Redesigning a nanobody against a Flavobacteriaceae viral A-type inclusion protein

The starting design is a 116-residue nanobody that sits against methionine-rich helices of its target, a viral A-type inclusion protein from Flavobacteriaceae (possibly a single domain of it).

Target sequence: MKYILLVLFTACLLSGSSCKEEKKVEEPSQMEEVMNIHDEVMPKMGTLGKLVGQLKPIADSLGAESIEAKAMKDLQDANKAMMDWMQGFGNRFDVEEIMKGKELSEEKKKWLKEEEDKVNKVKADINSSIEKAQEILNTQ

Starting design: QLQLVESGGGLVQAGGSMRLSCAASGTIFVFNMGWHRQAPGKQRELVAKIFFNLKDYDDSVKGRFTISRDNTKNTVYLQMNSLKVEDTAVYYCAASQGLLGDPYYWGQGTQVTVSS

Modelled complex:
């Protein structure tokens, strides 16, 4: 038994609308917020790969202790962290919960908070590794 | 640029089975991969998608179609069983980098024709 979610509108149109009862626009669910973080990060995965490709010949030439090799490792670690997060997330939640708004159990609400914290850390590490790599490449 | 090439389409009798393949020119792990179809005179519609280790299907194909992928071969599959005349369409492989956005890369399509 599945119903289409009611779209709630809060509207008070300045052009003369009568607003006897306002319906609030639903805030994004916590699942939607986590998926928005995922969708924000996914385009950056291509950037990680590009930067690794640019750094690798330099790092190979200069050795493992160079700033270029360390920046390359940071990019690779960030990429792995995102892939590991995606795998773990998909093991905890199903399609109905992720895509179709199925209500979470109290236990899964706690899991979702954990996963939100994890993906925010991954996002920060991705952004930091990209910034560092770009800085190094721009001063070449 | 990711290139997608579909194969495996053709003519099949109702009740039959067919497997579509989508070969990608590069790594597909970072993409949400899907199959879409377009019947004559209709808009293109999502059939199935695979993201993370999860699969999602349009209600009209649940229980009959299975999406899968092989990341080491950069290939996505659509196994279609118990085919119906209504499944007749051009089937497209698609890739996007997000769950909420439209597909970013498209194949050229492969025709599937189901005869009664």
């Amino acid at each position: 038994m599945k119903y289409i979610l009611l779209v709630l509108f809060t509207a008070c149109l300045l052009s003369g609308s009568s607003c006897k009862e306002e319906k609030k626009v639903e805030e994004p669910s916590q699942m939607e917020e986590v998926m928005n973080i995922h969708d924000e990060v996914m385009p950056k995965m291509g950037t990680l790969g590009k930067l690794v490709g640019q750094l690798k010949p330099i790092a190979d030439s200069l050795g493992a202790e160079s700033i270029e090799a360390k920046a390359m490792k940071d990019l690779q670690d960030a990429n792995k962290a995102m892939m590991d997060w995606m795998q773990g997330f998909g093991n905890r939640f199903d399609v109905e919960e992720i895509m179709k708004g199925k209500e979470l159990s109290e236990e899964k609400k706690k899991w979702l908070k954990e996963e939100e914290d994890k993906v925010n850390k991954v996002k920060a590490d991705i952004n930091s590794s990209i910034e560092k790599a770009q800085e190094i490449l721009n001063t070449q | 640029q990711l290139q997608l090439v579909e194969s495996g389409g053709g003519l099949v009798q109702a009740g039959g089975s067919m497997r579509l393949s989508c070969a990608a020119s590069g790594t597909i792990f970072v993409f949400n991969m899907g199959w879409h179809r377009q019947a004559p005179g209709k808009q293109r519609e999502l059939v199935a998608k695979i993201f993370f280790n999860l699969k999602d299907y349009d209600d009209s194909v649940k229980g009959r179609f299975t999406i899968s992928r092989d990341n080491t071969k950069n290939t996505v599959y659509l196994q279609m069983n118990s085919l119906k005349v209504e499944d007749t369409a051009v089937y497209y492989c698609a890739a996007s980098q997000g769950l909420l956005g439209d597909p970013y890369y498209w194949g050229q399509g492969t025709q599937v024709t189901v005869s009664s």

Numbering is sequential along each chain, with no antibody scheme applied. The binder's CDR1 rests on target Met42, Met83 and Met86. CDR2 covers target His38 and a patch running from Met86 to Lys100, while CDR3 meets target Met35, Asp39, Ile98 and Met99. However plausible, all structures and binding effects here are computed predictions, not measurements.

1. Q: Binder Leu54 lies against target Gly90 and Val95. Can you tell me whether L54K damages the interface? A: Yes, predicted binding suffers greatly. No reliable pose emerges, but a charged lysine probably suits this nonpolar patch poorly. The starting design remains the running best.

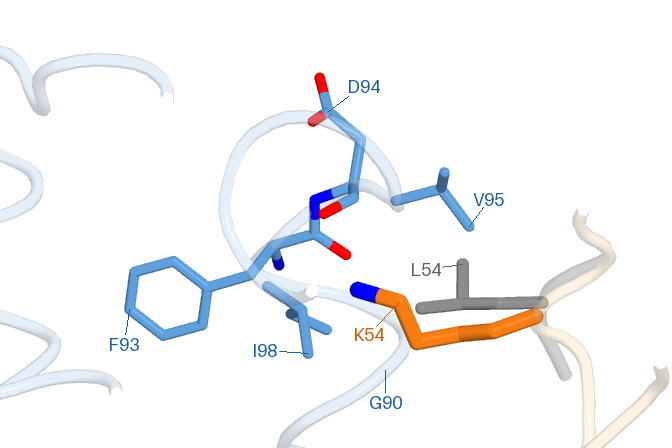
L54K, overlaid on the earlier pose near target Gly90 and Val95, with the old side chain gray, the new one orange and target residues blue. Each close-up shows one of several predicted models, with close polar atoms joined by dashes; only those that persist from model to model count as bonds in the text.

2. Q: Binder Tyr57 only grazes target Lys100. If Y57I were adopted, would it be worth keeping? A: No, predicted binding declines. The variant cannot be placed with confidence, and so faint an original contact does not explain the loss.

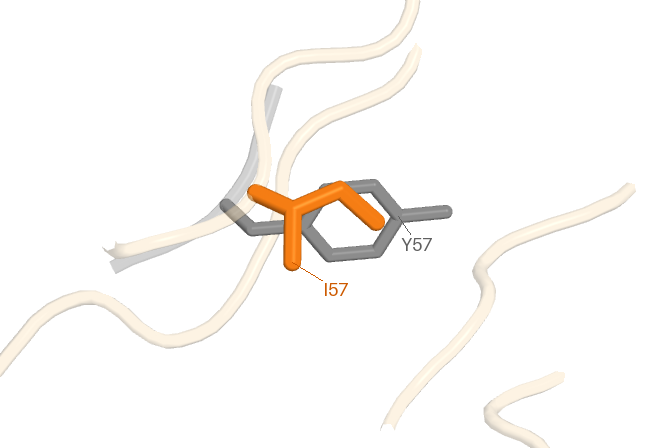
Y57I, with no target residue near enough to draw.

3. Q: Binder Tyr57 brushes target Lys100, and binder Leu100 skims target Asn36 and Asp39. Where does Y57S/L100F land relative to the running best? A: Below it in predicted binding. Its pose is uncertain and the replacements cannot be separated, though both variants lacking Tyr57 decline, so that ring may support the binder's own structure.

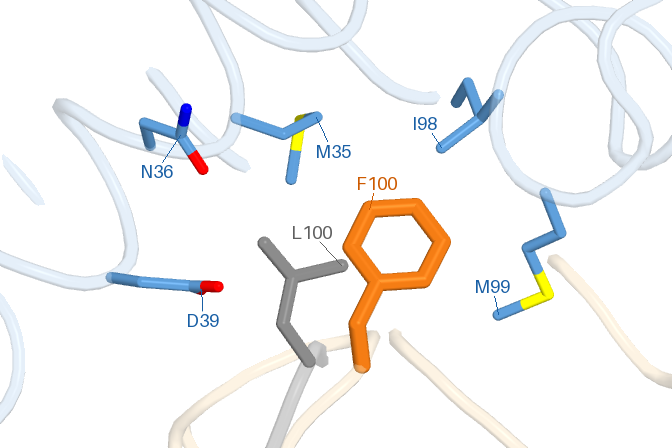
L100F near target Met35, Asn36 and Asp39.

4. Q: Binder Gly98 lightly touches target Asp39. Does G98S reduce the binder's affinity? A: Yes, it reduces predicted affinity. There is no dependable pose to inspect; glycine may permit a CDR3 shape that other residues disfavor.

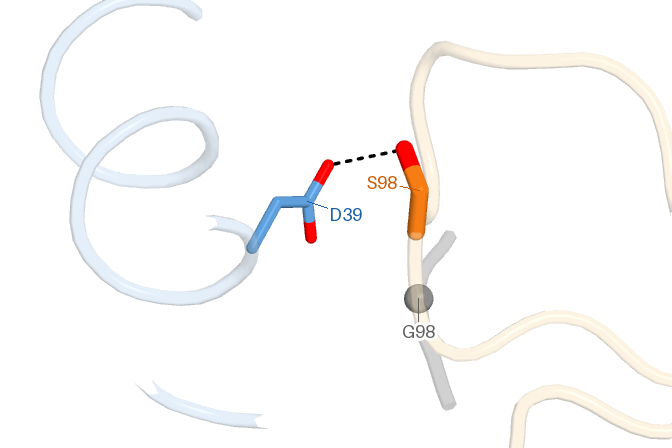
G98S beside target Asp39.

5. Q: Binder Val30 rests on target Met42. Binder Leu99 contacts target Met35, Ile98 and Met99, with a backbone hydrogen bond to Asp39. Does V30Q/L99Q cost us anything? A: Yes, predicted binding drops. No clear pose results. Polar glutamines plausibly match these greasy partners poorly, although neither replacement is tested alone.

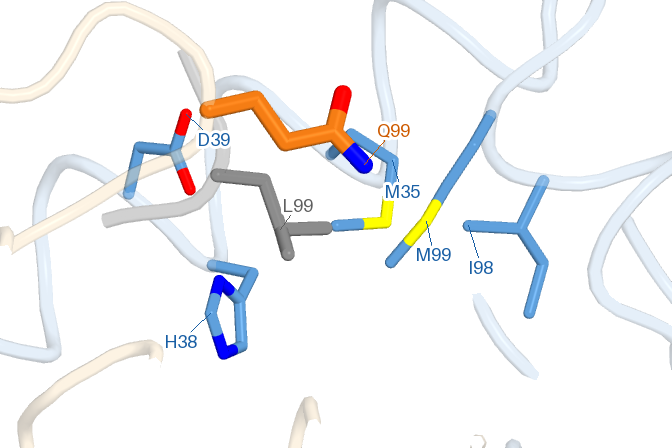
L99Q among target Met35, Asp39, Ile98 and Met99.

6. Q: Binder Phe31 has no lasting contact with the target. Does the F31P variant gain or lose affinity? A: It gains predicted affinity by a wide margin. Binder Pro31 and Phe29 now both meet target Met42, binder Phe51 reaches target Ile98, and binder Phe52 reaches target Met35. Proline restricts the backbone and may set CDR1 in a shape that seats the whole binder better. F31P is carried forward into the running best.

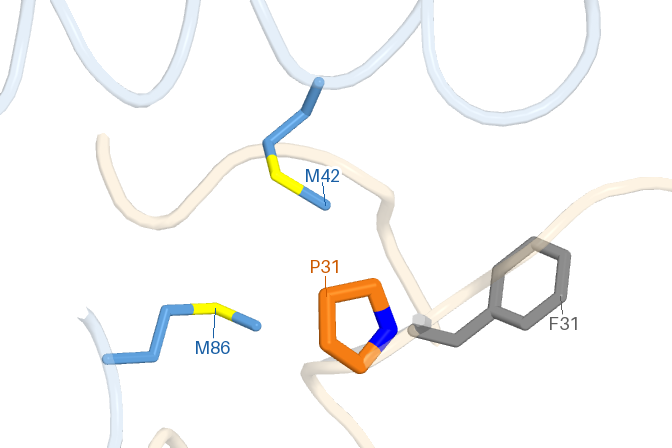
F31P beside target Met42 and Met86.

7. Q: In the running best, binder Asn53 touches target Gln87 and Gly90 and hydrogen-bonds to Asn91. Binder Leu99 touches target Met99 and bonds through its backbone to target Asp39. Can you tell me whether N53G/L99I damages the interface? A: No, it is predicted to benefit binding. Gly53 makes no steady contact, while Ile99 keeps the backbone bond and lies against target Met35 and His38. Binder Phe52 adds target Trp85. Better nonpolar packing may outweigh the lost hydrogen bond, but neither replacement can take sole credit. Both join F31P in the running best.

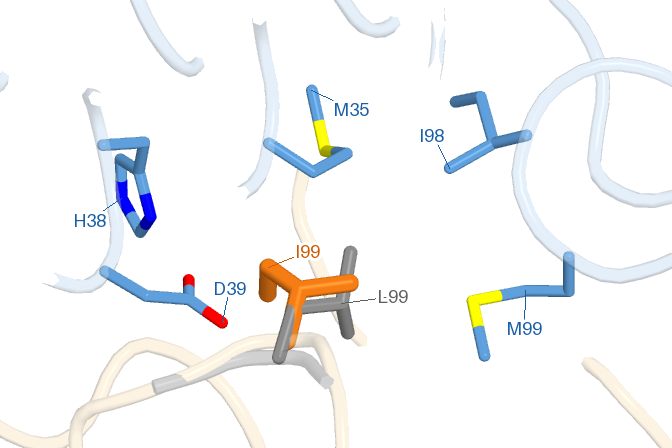
L99I among target Met35, His38, Asp39 and Met99.

8. Q: Binder Asp56 leans on target Val95 and forms a salt bridge with target Lys100. If D56I were adopted, would it be worth keeping? A: No, predicted binding declines steeply. No trustworthy pose is found. Isoleucine cannot pair with lysine's positive charge, which is the likely reason.

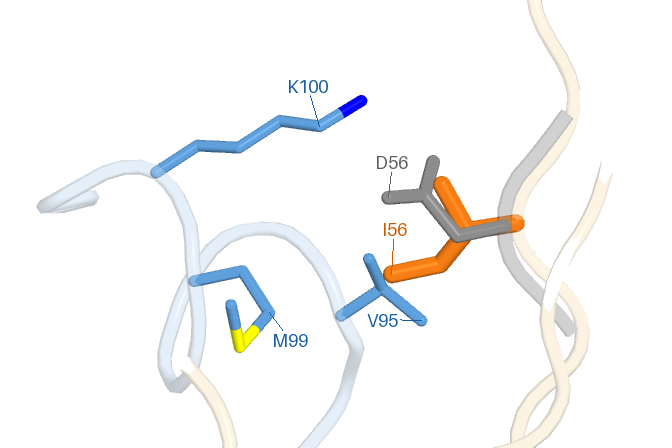
D56I, overlaid on the earlier pose near target Val95, Met99 and Lys100.

9. Q: Binder Phe29 nestles among target Met42, Met83 and Met86, while binder Asp56 engages target Val95 and Lys100. Where does F29W/D56I land relative to the running best? A: Far below it in predicted binding. Trp29 keeps the same methionines, Ile56 keeps Val95 without the salt bridge, and binder Phe52 loses target Trp85. D56I alone already causes a large drop, so the tryptophan's own effect is unclear.

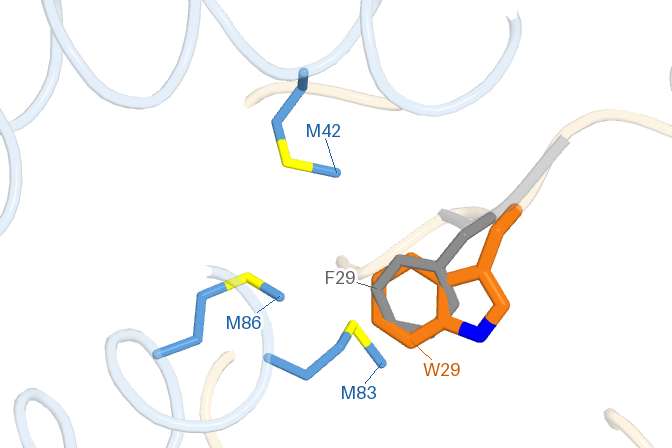
F29W among target Met42, Met83 and Met86.

10. Q: Binder Leu54 now lies along target Gly90, Asp94 and Val95. Does L54I reduce affinity? A: Yes, computed affinity falls. Ile54 retains Gly90 and Val95 but loses Asp94. Isoleucine is similarly greasy but branches nearer the backbone, suggesting that shape matters here as well as nonpolar character.

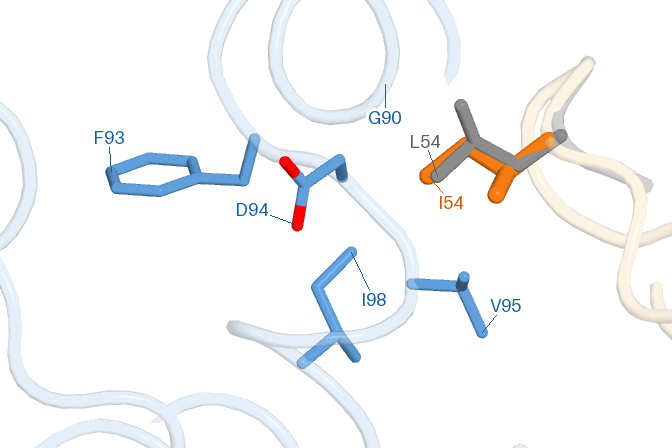
L54I near target Gly90, Asp94 and Val95.

11. Q: Binder Pro31 touches target Met42 and Met86, and binder Phe52 sits among target Met35, His38, Trp85, Met86 and Phe89. Does P31F/F52V cost us anything? A: Yes, a great deal of predicted binding is lost. Phe31 has no stable contact, and Val52 reaches only target Met86 and Gln87. Binder Phe29 loses target Met42 and Met86, though binder Lys49 gains target Met99. Undoing the helpful proline probably hurts, and valine may underfill the pocket, but their shares are unknown.

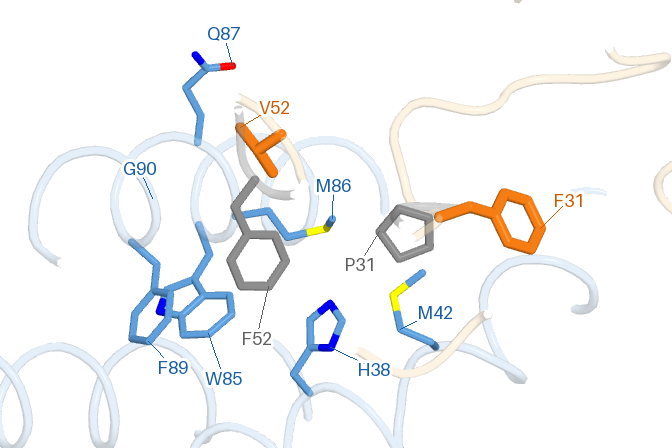
P31F/F52V with target His38, Met42, Trp85, Met86 and Phe89.

12. Q: Binder Lys55 just brushes target Val95. Binder Leu100 now rests on target Met35, with a backbone hydrogen bond to Asp39. Does K55T/L100G gain or lose affinity? A: It loses predicted affinity heavily. The pose is unresolved. Glycine would remove the packing against Met35 and may loosen CDR3, though K55T could also contribute.

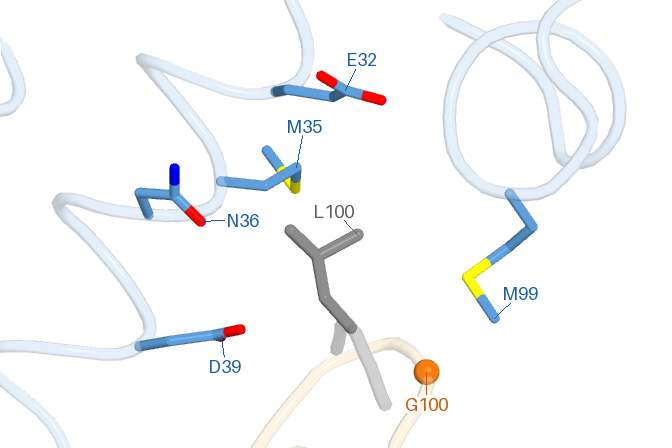
L100G near target Met35, Asn36 and Asp39.

13. Q: Binder Val30 has no steady target contact in the running best. Can you tell me whether V30P damages the interface? A: Yes, modelled binding suffers badly. Pro30 also lacks a steady contact, and binder Phe29 loses target Met42 and Met86, while binder Ile99 picks up target Met99. A proline at this position probably bends CDR1 in a way that displaces Phe29.

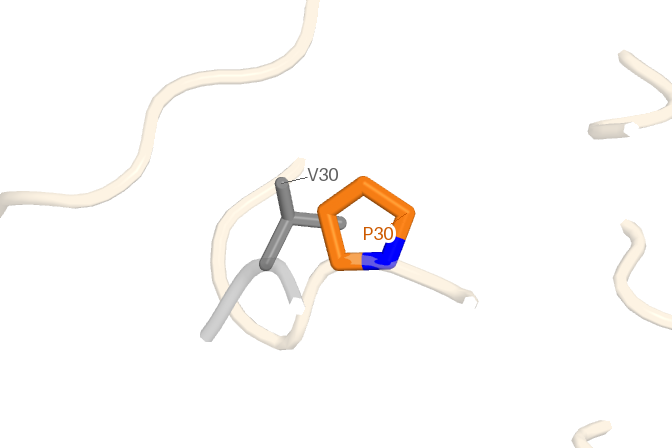
V30P, with no target residue within drawing range.

14. Q: Binder Gly98 grazes target Asp39, while binder Leu100 bonds to that aspartate through its backbone and contacts target Met35. If G98P/L100T were adopted, would it be worth keeping? A: No, expected binding declines sharply. No convincing pose appears. Proline may distort CDR3 and threonine offers less nonpolar surface, so either or both could be responsible.

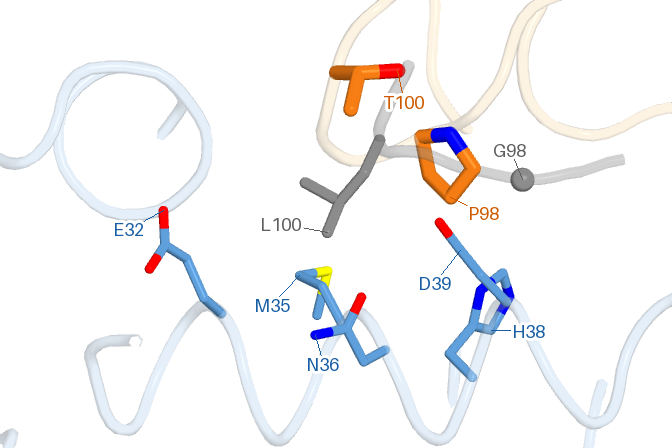
G98P/L100T, overlaid on the earlier pose near target Met35, His38 and Asp39.

15. Q: Binder Phe52 occupies the pocket of target Met35, His38, Trp85, Met86 and Phe89. Where does F52W land relative to the running best? A: Below it in predicted binding. Trp52 keeps those partners, but binder Leu54 loses target Asp94 and Val95. Binder Phe51 gains target Val95, and binder Ile99 gains target Met99. The larger ring seems to fit only by shifting its CDR2 neighbors.

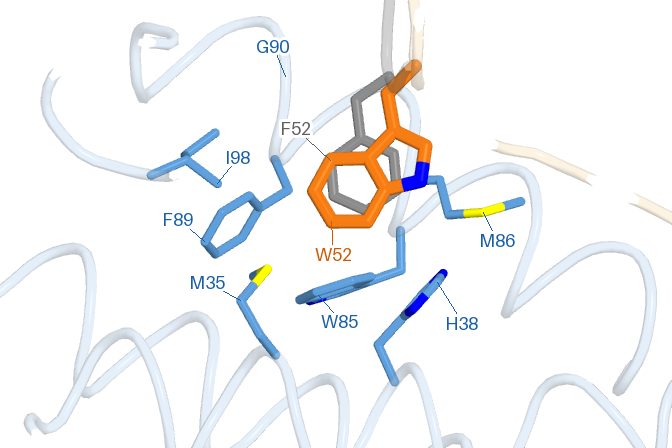
F52W among target Met35, His38, Trp85, Met86 and Phe89.

16. Q: Binder Phe29 presses against target Met42, Met83 and Met86. Does F29G reduce affinity? A: Yes, it lowers predicted affinity. Gly29 scarcely reaches Met42, and binder Phe52 loses target Trp85, although binder Ile99 gains target Met99. Flexible methionines pack well around aromatic rings, so losing the ring likely leaves this patch uncovered.

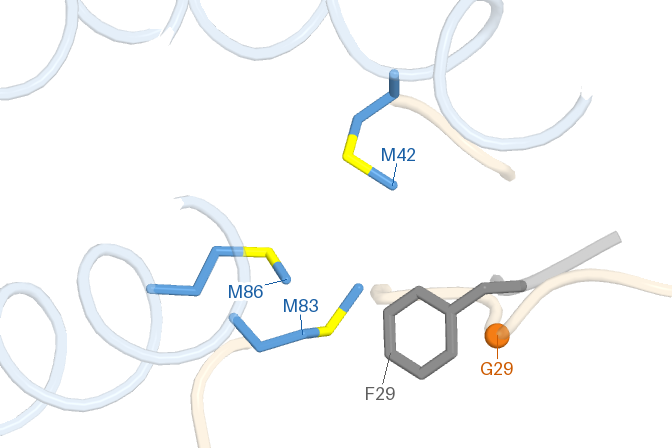
F29G with target Met42, Met83 and Met86.

The best design overall is variant 7, which carries F31P/N53G/L99I. Its modelled interface is confident, and it is predicted to bind far better than the start.

Final design: QLQLVESGGGLVQAGGSMRLSCAASGTIFVPNMGWHRQAPGKQRELVAKIFFGLKDYDDSVKGRFTISRDNTKNTVYLQMNSLKVEDTAVYYCAASQGILGDPYYWGQGTQVTVSS

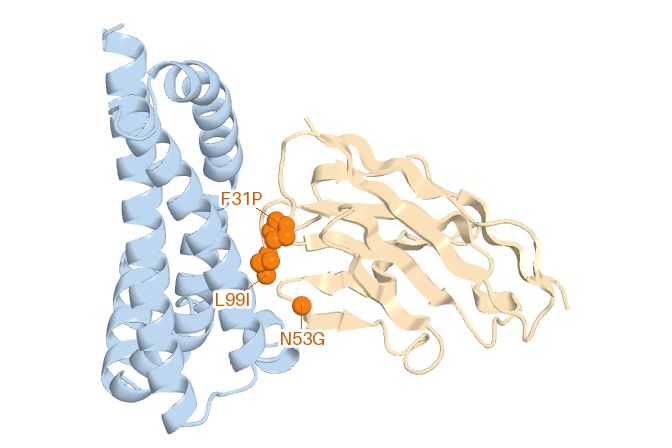
The final complex, with the target pale blue, the binder pale orange and side chains that differ from the start as orange spheres.

For this target, the predictions favor well-fitted nonpolar side chains backed by a few polar anchors. In the binder's CDR1, that means an aromatic ring at 29 against target Met42, Met83 and Met86, and proline at 31. In CDR2, binder Phe51 covers target Ile98 and Met99, Phe52 fills the pocket around target Trp85 and Phe89, Leu54 lies along target Gly90 and Val95, and acidic Asp56 pairs with target Lys100. In CDR3, binder Ile99 and Leu100 cover target Met35 while their backbones bond to target Asp39. Binder Gly53 and Ile99 are supported only as a pair.

The predictions argue against a positive charge or earlier branching at binder position 54, losing the charge at 56, enlarging the ring at 52 (and probably removing it), stripping the side chain from 29, or placing proline at 30. They also favor keeping binder Tyr57 and Gly98, which hardly touch the target but may help hold the binding loops in shape.